Researcher: An arginine stands on a strand of Elongin-B, in the middle of a site edged with acidic residues. Our starting binder for this target is an antibody Fv.

Target: MTQSYQDVFLMIRRHKTTIFTDAKESSTVFELKRIVEGILKRPPDEQRLYKDKQLLDEDGKTLGECGFTSQTARPQAPATVVLDLYS

Starting design: VH: EVQLQQSGGELAKPGASVKMSCKSSGYTFTYYRMHWAKQAAGAGLEWIGYINPRNGAAAYNAAFKGKATLAADKSSSTAYMAAAALTSEDSAVYYCARLSMGRMKYWGQGTTLTVSS VL: DVLMTQAPLTLPVSLGDQASISCRSSQAVEDIFGISFLEWYLQKPGQSPALLIYKASNRHSGVPDRFSGSGSGTDFTLKISRVEAEDLGVYYCFQNFNEIHTFGGGTKLEIK

Backbone model:
């Protein structure tokens, strides 16, 4: 297993959809929304992302500042991000 | 430090157009929507809309569709609001604001528009 | 657009009184986890609006604990336990749940 201590592995869930992706601890919430946009074709300003039922409410915060770490968001046990989309 | 510096006050005649600016500094301009609000004298705040500076996408309050046009220039970190066919009802202070869904809120100082008959 | 209705429009108080301001939305402004996207702002004369409360009940940094927000769904309340002179001004509720955001009509807190 070769995980960079700066890499975080994420499971992004919406309804019955699950997306697995990786990012950096230094990636911002906005950059994660850009990854979601590339996959689901929904722009960042239509997205709400949640960690542990808490809204990630600052697009400029890093994933590390939001509490995602390479020790807790691992390839075999990715951290969960819940996605909600504006209707 | 995050700053939103708005352009100076405007005097206009009915039927004219205006374009006001909001220059931002202290953050990555393209990471945040820029919101605009109107406050006529003696009246409350009305949300006009936002623009996403990254791609130019905008959303408007129904009351301002056809009245206000929002734009952003990434190279100068400046957002703009234009209004045309001005009437005395457009006389107001106009604010730009960076509004997250959380606690980080930044407001410009306001631009006063006076439309005289 | 979601209509935000505040009451009262004007709230005269004596210093030291408790004040209570209501805000009702025409639609729920609550997400899948029950988080209400409802904010309270205070605008003092000659100033830009200042955030007091976000997500219905969270005080912004530096806001005194005499301010409290409550409510969920469509009905929200801002309370000031002991009004001070610096609290005077116009209070606005604001929803940012929908792409189109809306302010309430405002409540002027003033000395009677």
């Amino acid at each position: 297993m070769t995980q960079s201590y700066q890499d975080v592995f994420l499971m992004i869930r919406r309804h019955k959809t699950t997306i697995f992706t990786d990012a950096k601890e230094s990636s911002t919430v906005f950059e994660l929304k850009r990854i979601v946009e590339g996959i689901l074709k929904r722009p960042p300003d239509e997205q709400r992302l949640y960690k542990d039922k808490q809204l990630l409410d600052e697009d400029g915060k890093t994933l590390g500042e939001c509490g995602f770490t390479s020790q807790t968001a691992r390839p075999q046990a990715p951290a969960t991000v819940v996605l909600d989309l504006y209707s | 430090e995050v700053q939103l510096q708005q352009s100076g006050g405007e005097l206009a005649k009915p039927g004219a157009s205006v374009k006001m600016s909001c220059k931002s500094s202290g953050y990555t301009f393209t990471y945040y929507r820029m919101h605009w609000a109107k406050q006529a004298a003696g009246a409350g705040l009305e949300w006009i809309g936002y623009i996403n500076p990254r791609n130019g996408a905008a959303a408007y309050n129904a009351a301002f569709k056809g009245k206000a046009t929002l734009a952003a220039d990434k190279s100068s970190s400046t957002a703009y609001m234009a209004a045309a066919a001005l009437t005395s009802e457009d006389s107001a202070v106009y604010y730009c604001a960076r509004l997250s869904m959380g606690r980080m809120k930044y407001w410009g100082q306001g631009t006063t528009l006076t439309v005289s008959s | 657009d979601v209509l935000m209705t505040q009451a009262p429009l004007t709230l005269p108080v004596s210093l030291g009184d408790q004040a209570s301001i209501s805000c009702r939305s025409s639609q729920a402004v609550e997400d899948i986890f029950g988080i209400s996207f409802l904010e309270w702002y205070l605008q003092k004369p000659g100033q830009s609006p200042a955030l007091l409360i976000y997500k219905a009940s969270n005080r912004h940094s530096g806001v005194p604990d005499r301010f409290s927000g409550s409510g969920s769904g469509t009905d929200f309340t801002l309370k000031i336990s002991r009004v001070e002179a610096e609290d005077l001004g116009v209070y606005y509720c604001f929803q940012n749940f929908n792409e189109i955001h809306t302010f309430g009509g405002g409540t002027k807190l003033e000395i009677k």

Modeller: That arginine is R48. Every structure and binding change here is computed, and none is confirmed by measurement. Numbering runs sequentially along each chain, and residues without a heavy-chain or light-chain label belong to the target.

Researcher: Light-chain I32 rests against target D84. What does light-chain I32R do?

Modeller: It outperforms the start in silico and becomes the running best. The arginine forms a salt bridge with D84, probably a better partner for a carboxylate than a hydrocarbon side chain.

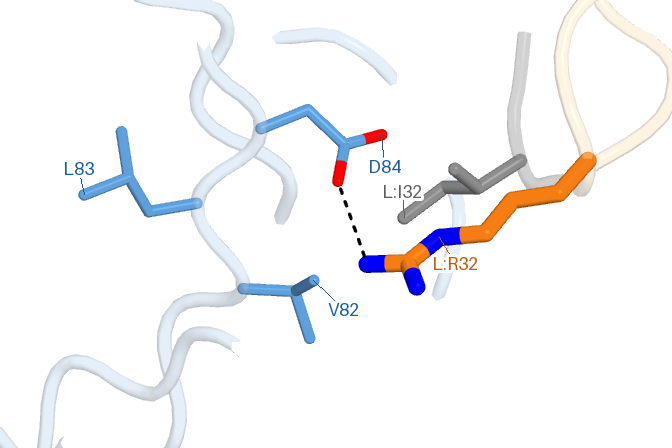
Light-chain I32R beside target V82, L83 and D84, with the old side chain gray, the new one orange and target residues blue. Only one of the repeated predictions is pictured each time, with dashes for its possible hydrogen bonds; the text counts only contacts that most of the models share.

Researcher: What about heavy-chain G102F+R103K with light-chain F37V+Y54F? Heavy-chain R103 pairs with E58, light-chain F37 covers R48 and L55, and the other two graze D57.

Modeller: This variant is far inferior by the score. No reliable bound structure emerges, so contacts cannot explain the drop.

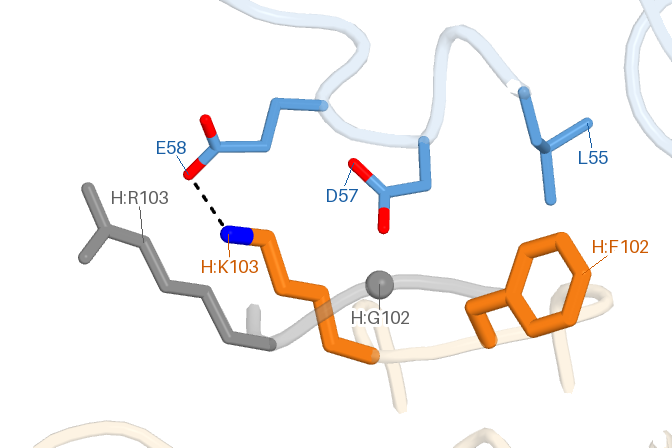
Heavy-chain G102F+R103K with target L55, D57 and E58.

Researcher: Heavy-chain L99 has no stable target contact. How does heavy-chain L99F fare?

Modeller: It underperforms in silico. The ring reaches D45 and Y86, but heavy-chain M101 shifts from R48 to D59, and heavy-chain R103 loses its E58 salt bridge. That rearrangement may cost more than the ring gains.

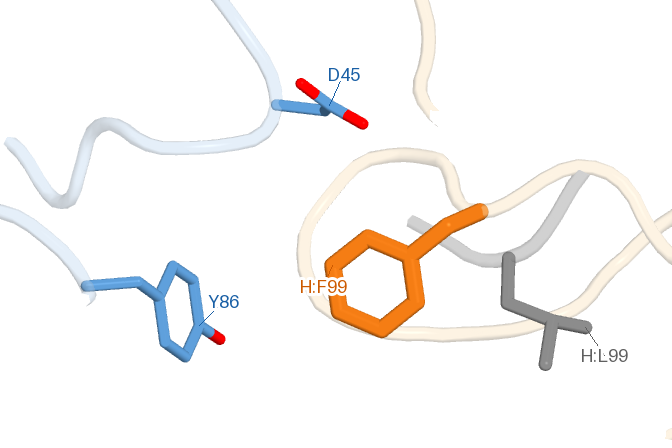
Heavy-chain L99F near target D45 and Y86, with the old binder laid onto the new pose.

Researcher: Consider heavy-chain R33W+R103G with light-chain F37L+F97D. The arginines pair with D45 and E58 respectively, light-chain F37 contacts R48 and L55, and the light-chain F97 backbone hydrogen-bonds to R48.

Modeller: In silico it underperforms by a wide margin, with no dependable pose. Removing two salt bridges could contribute, but no substitution can be singled out.

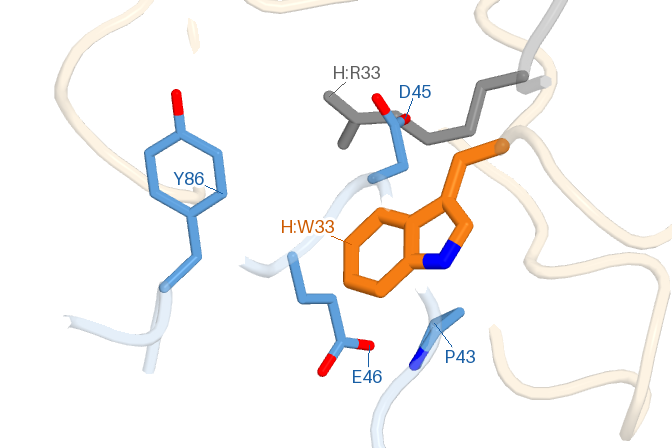
Heavy-chain R33W with target P43, D45, E46 and Y86.

Researcher: And heavy-chain Y31D+L99F+M101S+G102H? The tyrosine lies against F30 and R34, the leucine lacks a steady partner, the methionine contacts R48 and L55, and the glycine brushes D57.

Modeller: It is far superior by the score, and all four enter the running best. Heavy-chain D31 keeps F30 and forms a salt bridge with R34, while heavy-chain F99 only grazes D45. Heavy-chain S101 hydrogen-bonds to the D59 backbone. Heavy-chain H102 hydrogen-bonds to K33 and lies against R48, L55 and D57.

The histidine seems to take over the methionine's packing while adding a polar bond, though the credit cannot be divided. The phenylalanine, unfavorable alone, may simply be tolerated here.

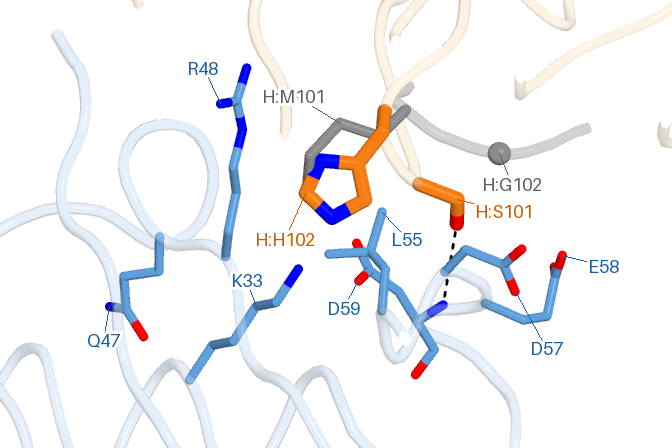
Heavy-chain M101S+G102H among target K33, R48, L55, D57 and D59, with the old binder laid onto the new pose.

Researcher: Take heavy-chain D31S+S101N with light-chain Y54L+K55R. Heavy-chain D31 holds F30 and R34, and heavy-chain S101 bonds to D59. Light-chain Y54 skims D57, which pairs with light-chain K55.

Modeller: It underperforms heavily in silico. Light-chain R55 keeps the D57 pairing, but the R34 salt bridge disappears, as do the bond to K33 and a bridge from heavy-chain K105 to E58. These polar losses plausibly add up.

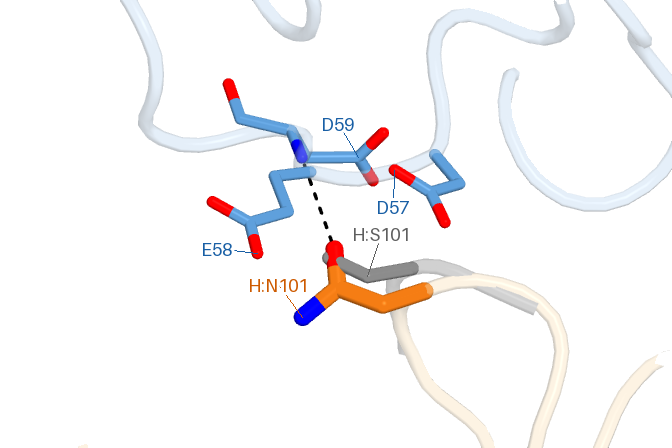
Heavy-chain S101N with target D57, E58 and D59.

Researcher: What of heavy-chain S101N alone, replacing the serine bonded to the D59 backbone?

Modeller: That is inferior by the score. Asparagine keeps the bond and touches D57, but heavy-chain H102 loses K33, heavy-chain R33 loses its E46 bridge, and heavy-chain R54 stops packing against R34. The cost therefore seems indirect.

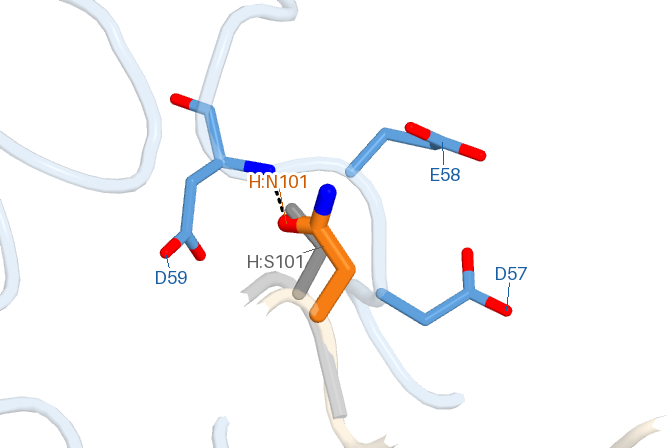
Heavy-chain S101N beside target D57, E58 and D59.

Researcher: How about heavy-chain T30V+D31F+F99A with light-chain R32F? Heavy-chain T30 grazes R34, heavy-chain D31 engages F30 and R34, heavy-chain F99 brushes D45, and light-chain R32 pairs with D84.

Modeller: By the score, it is much inferior. Heavy-chain F31 lies against F30 and R34, and light-chain F32 hardly reaches V82 and D84. Neither ring can replace a salt bridge, which likely matters, and heavy-chain H102 also loses K33 and L55.

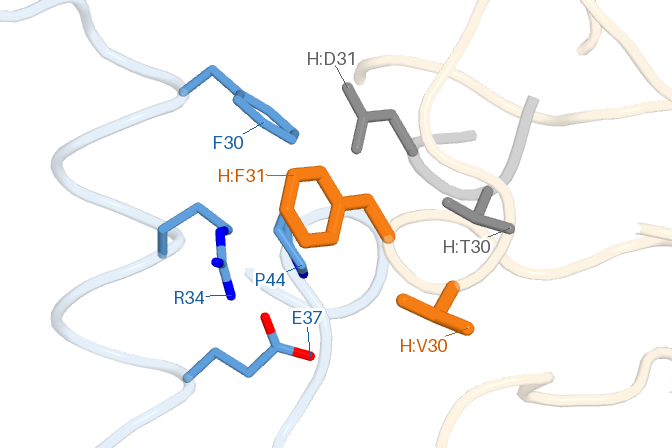
Heavy-chain T30V+D31F with target F30, R34, E37 and P44.

Researcher: Next comes heavy-chain T30W+R33Y with light-chain F37V+K55R. In that order, the old residues graze R34, engage D45 and E46, cover R48 and L55, and pair with D57.

Modeller: This variant greatly underperforms in silico. Heavy-chain Y33 fits against P43, D45 and E46, but light-chain V37 falls short of L55, and heavy-chain H102 loses L55 and D57. Uncovering the hydrophobic L55 is one possible cause.

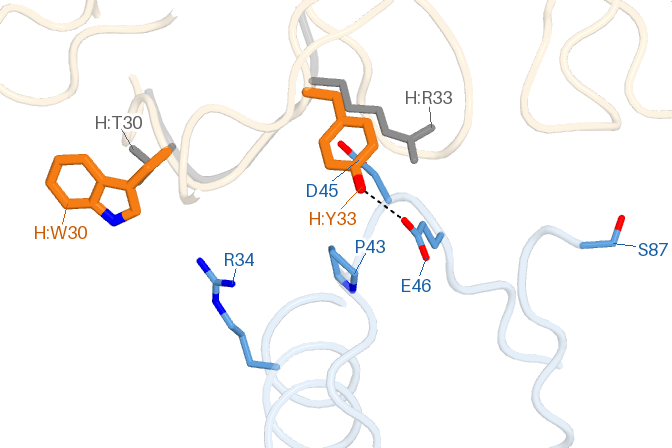
Heavy-chain T30W+R33Y near target R34, P43, D45 and E46.

Researcher: Heavy-chain Y32 leans on F30. Does heavy-chain Y32F matter?

Modeller: It is about level by the score and is not kept. The ring still meets F30, suggesting that the hydroxyl adds little.

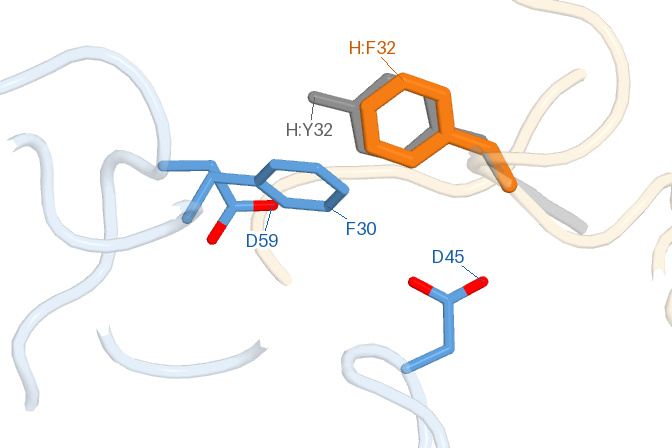
Heavy-chain Y32F with target F30, D45 and D59.

Researcher: And heavy-chain R33F? The arginine pairs with E46, rests on D45 and bonds to it through the backbone.

Modeller: It outperforms the running best in silico and replaces it. The ring spreads across P43, D45 and E46, the backbone bond survives, and heavy-chain F99 settles against D45. Packing over proline and the acids' carbon atoms apparently outweighs the lost salt bridge.

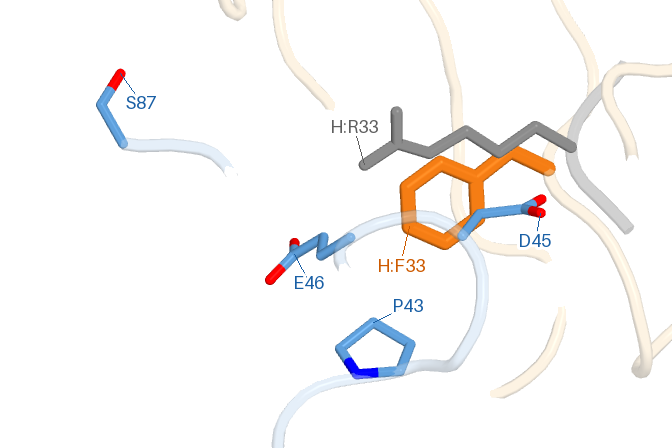
Heavy-chain R33F with target P43, D45, E46 and S87.

Researcher: Consider heavy-chain T30N+F33N+F99W with light-chain Y54F. The threonine skims R34, the two phenylalanines together cover P43, D45 and E46, and the tyrosine grazes D57 and E58.

Modeller: The result is far inferior by the score. Heavy-chain N33 hydrogen-bonds to D45 but gives up P43 and E46, while heavy-chain W99 still meets D45. Lost ring packing is a plausible cause, though it is not isolated.

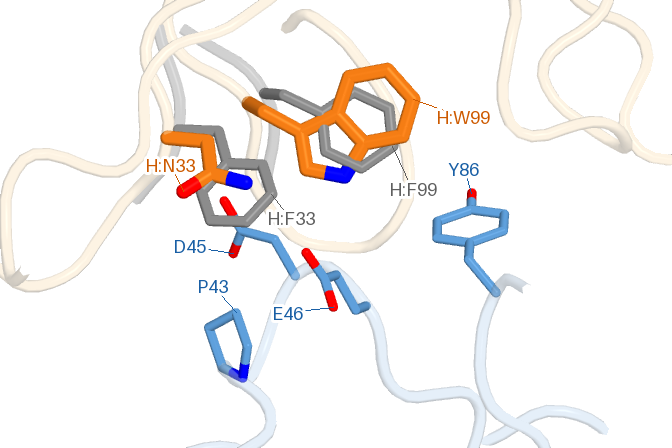
Heavy-chain F33N+F99W with target P43, D45, E46 and Y86.

Researcher: What does heavy-chain S101D do, given the serine's bond to the D59 backbone?

Modeller: It roughly ties in silico, so serine stays. Aspartate keeps the bond and adds contact with D57 and E58, perhaps offset by repulsion from D59.

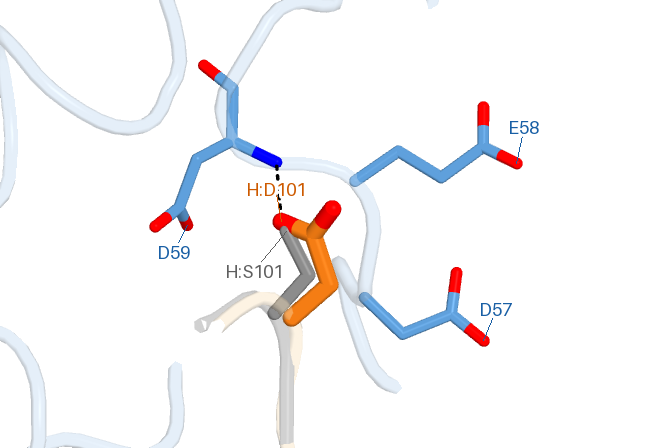
Heavy-chain S101D beside target D57, E58 and D59.

Researcher: Light-chain H101 has no lasting target contact. What about light-chain H101F?

Modeller: The score hardly moves, and histidine remains. The new ring reaches Y86, evidently without much benefit.

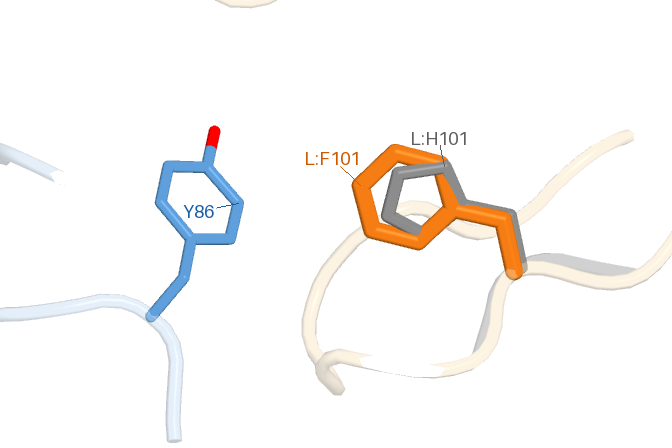
Light-chain H101F with target Y86.

Researcher: And light-chain E99Q, where the glutamate just brushes S87?

Modeller: It performs comparably in silico and is not adopted. Glutamine touches S87 just as lightly, so the charge probably matters little.

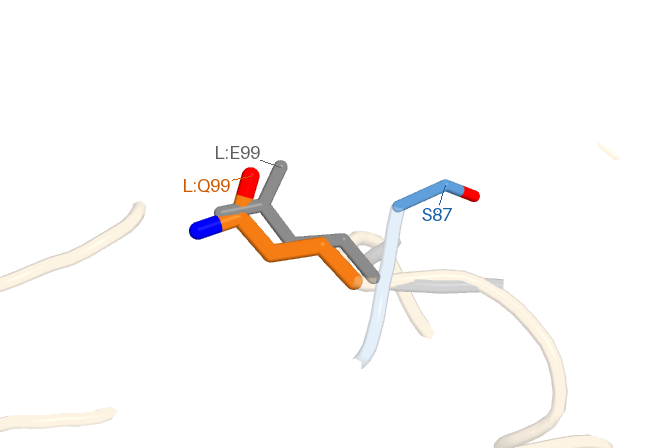
Light-chain E99Q with target S87.

Researcher: Light-chain Y54, in the framework, grazes D57 and E58. How does light-chain Y54F fare alone?

Modeller: It is about even by the score, so tyrosine stays. Phenylalanine rests against D57, and the hydroxyl appears dispensable.

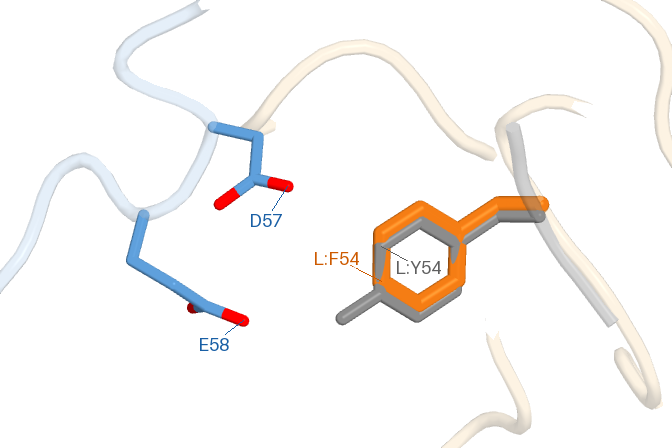
Light-chain Y54F with target D57 and E58.

Researcher: What about heavy-chain Y50I+S100N with light-chain I35F+Y54W? The heavy-chain pair skim E46 and D45 respectively. Light-chain I35 contacts target Y50, Q54 and L55, and light-chain Y54 grazes D57 and E58.

Modeller: It underperforms sharply in silico. Light-chain F35 keeps the same partners and light-chain W54 meets D57, but hydrogen bonds from heavy-chain H102 to K33 and from the light-chain N96 backbone to R48 vanish. Added bulk may displace the loops.

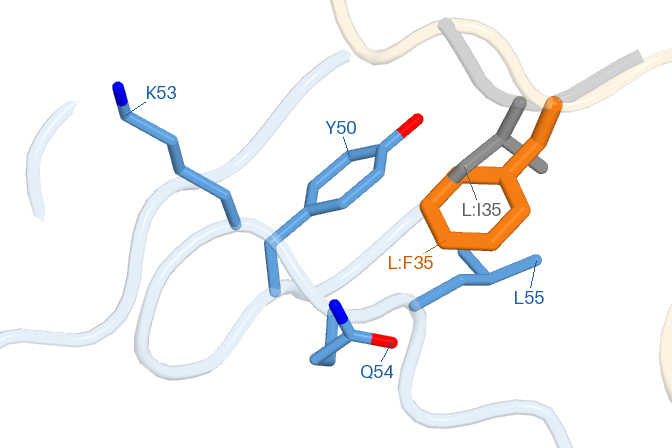
Light-chain I35F with target Y50, K53, Q54 and L55.

Researcher: Which design is best overall?

Modeller: The one carrying light-chain I32R and heavy-chain Y31D+R33F+L99F+M101S+G102H. It far outperforms the start in silico, and its interface is confidently predicted.

Final design: VH: EVQLQQSGGELAKPGASVKMSCKSSGYTFTDYFMHWAKQAAGAGLEWIGYINPRNGAAAYNAAFKGKATLAADKSSSTAYMAAAALTSEDSAVYYCARFSSHRMKYWGQGTTLTVSS VL: DVLMTQAPLTLPVSLGDQASISCRSSQAVEDRFGISFLEWYLQKPGQSPALLIYKASNRHSGVPDRFSGSGSGTDFTLKISRVEAEDLGVYYCFQNFNEIHTFGGGTKLEIK

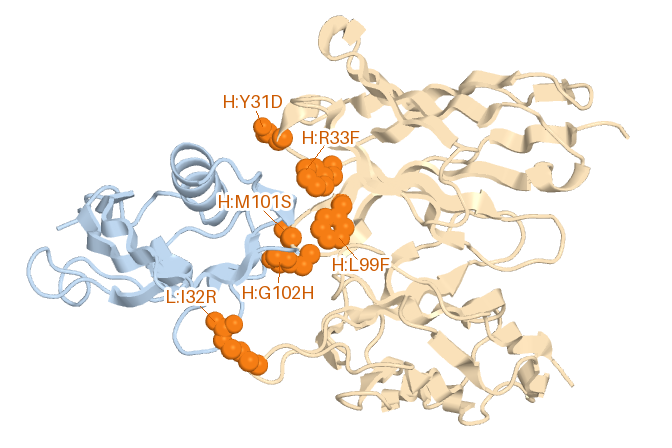
The final complex, with the target pale blue, the binder pale orange and side chains that differ from the start as orange spheres.

Researcher: What does this target want from a binder?

Modeller: The predictions favor complementary charges: light-chain R32 for D84 and, with less direct evidence, heavy-chain D31 for R34, heavy-chain R103 for E58 and light-chain K55 for D57. Over P43, D45 and E46, however, they prefer the ring of heavy-chain F33 to arginine.

At the center they favor heavy-chain H102 and light-chain F37 covering R48 and L55, with the histidine bonded to K33 and the small, polar heavy-chain S101 bonded to the D59 backbone. Hydrophobic light-chain F33 and light-chain I35 lie against target Y50, while light-chain backbone bonds hold R48.

They argue against combinations that uncover L55 or strip the R34 and D84 salt bridges, and every variant seen to lose the K33 bond underperforms. Simply adding a contact, as with Y86, brings no clear predicted gain.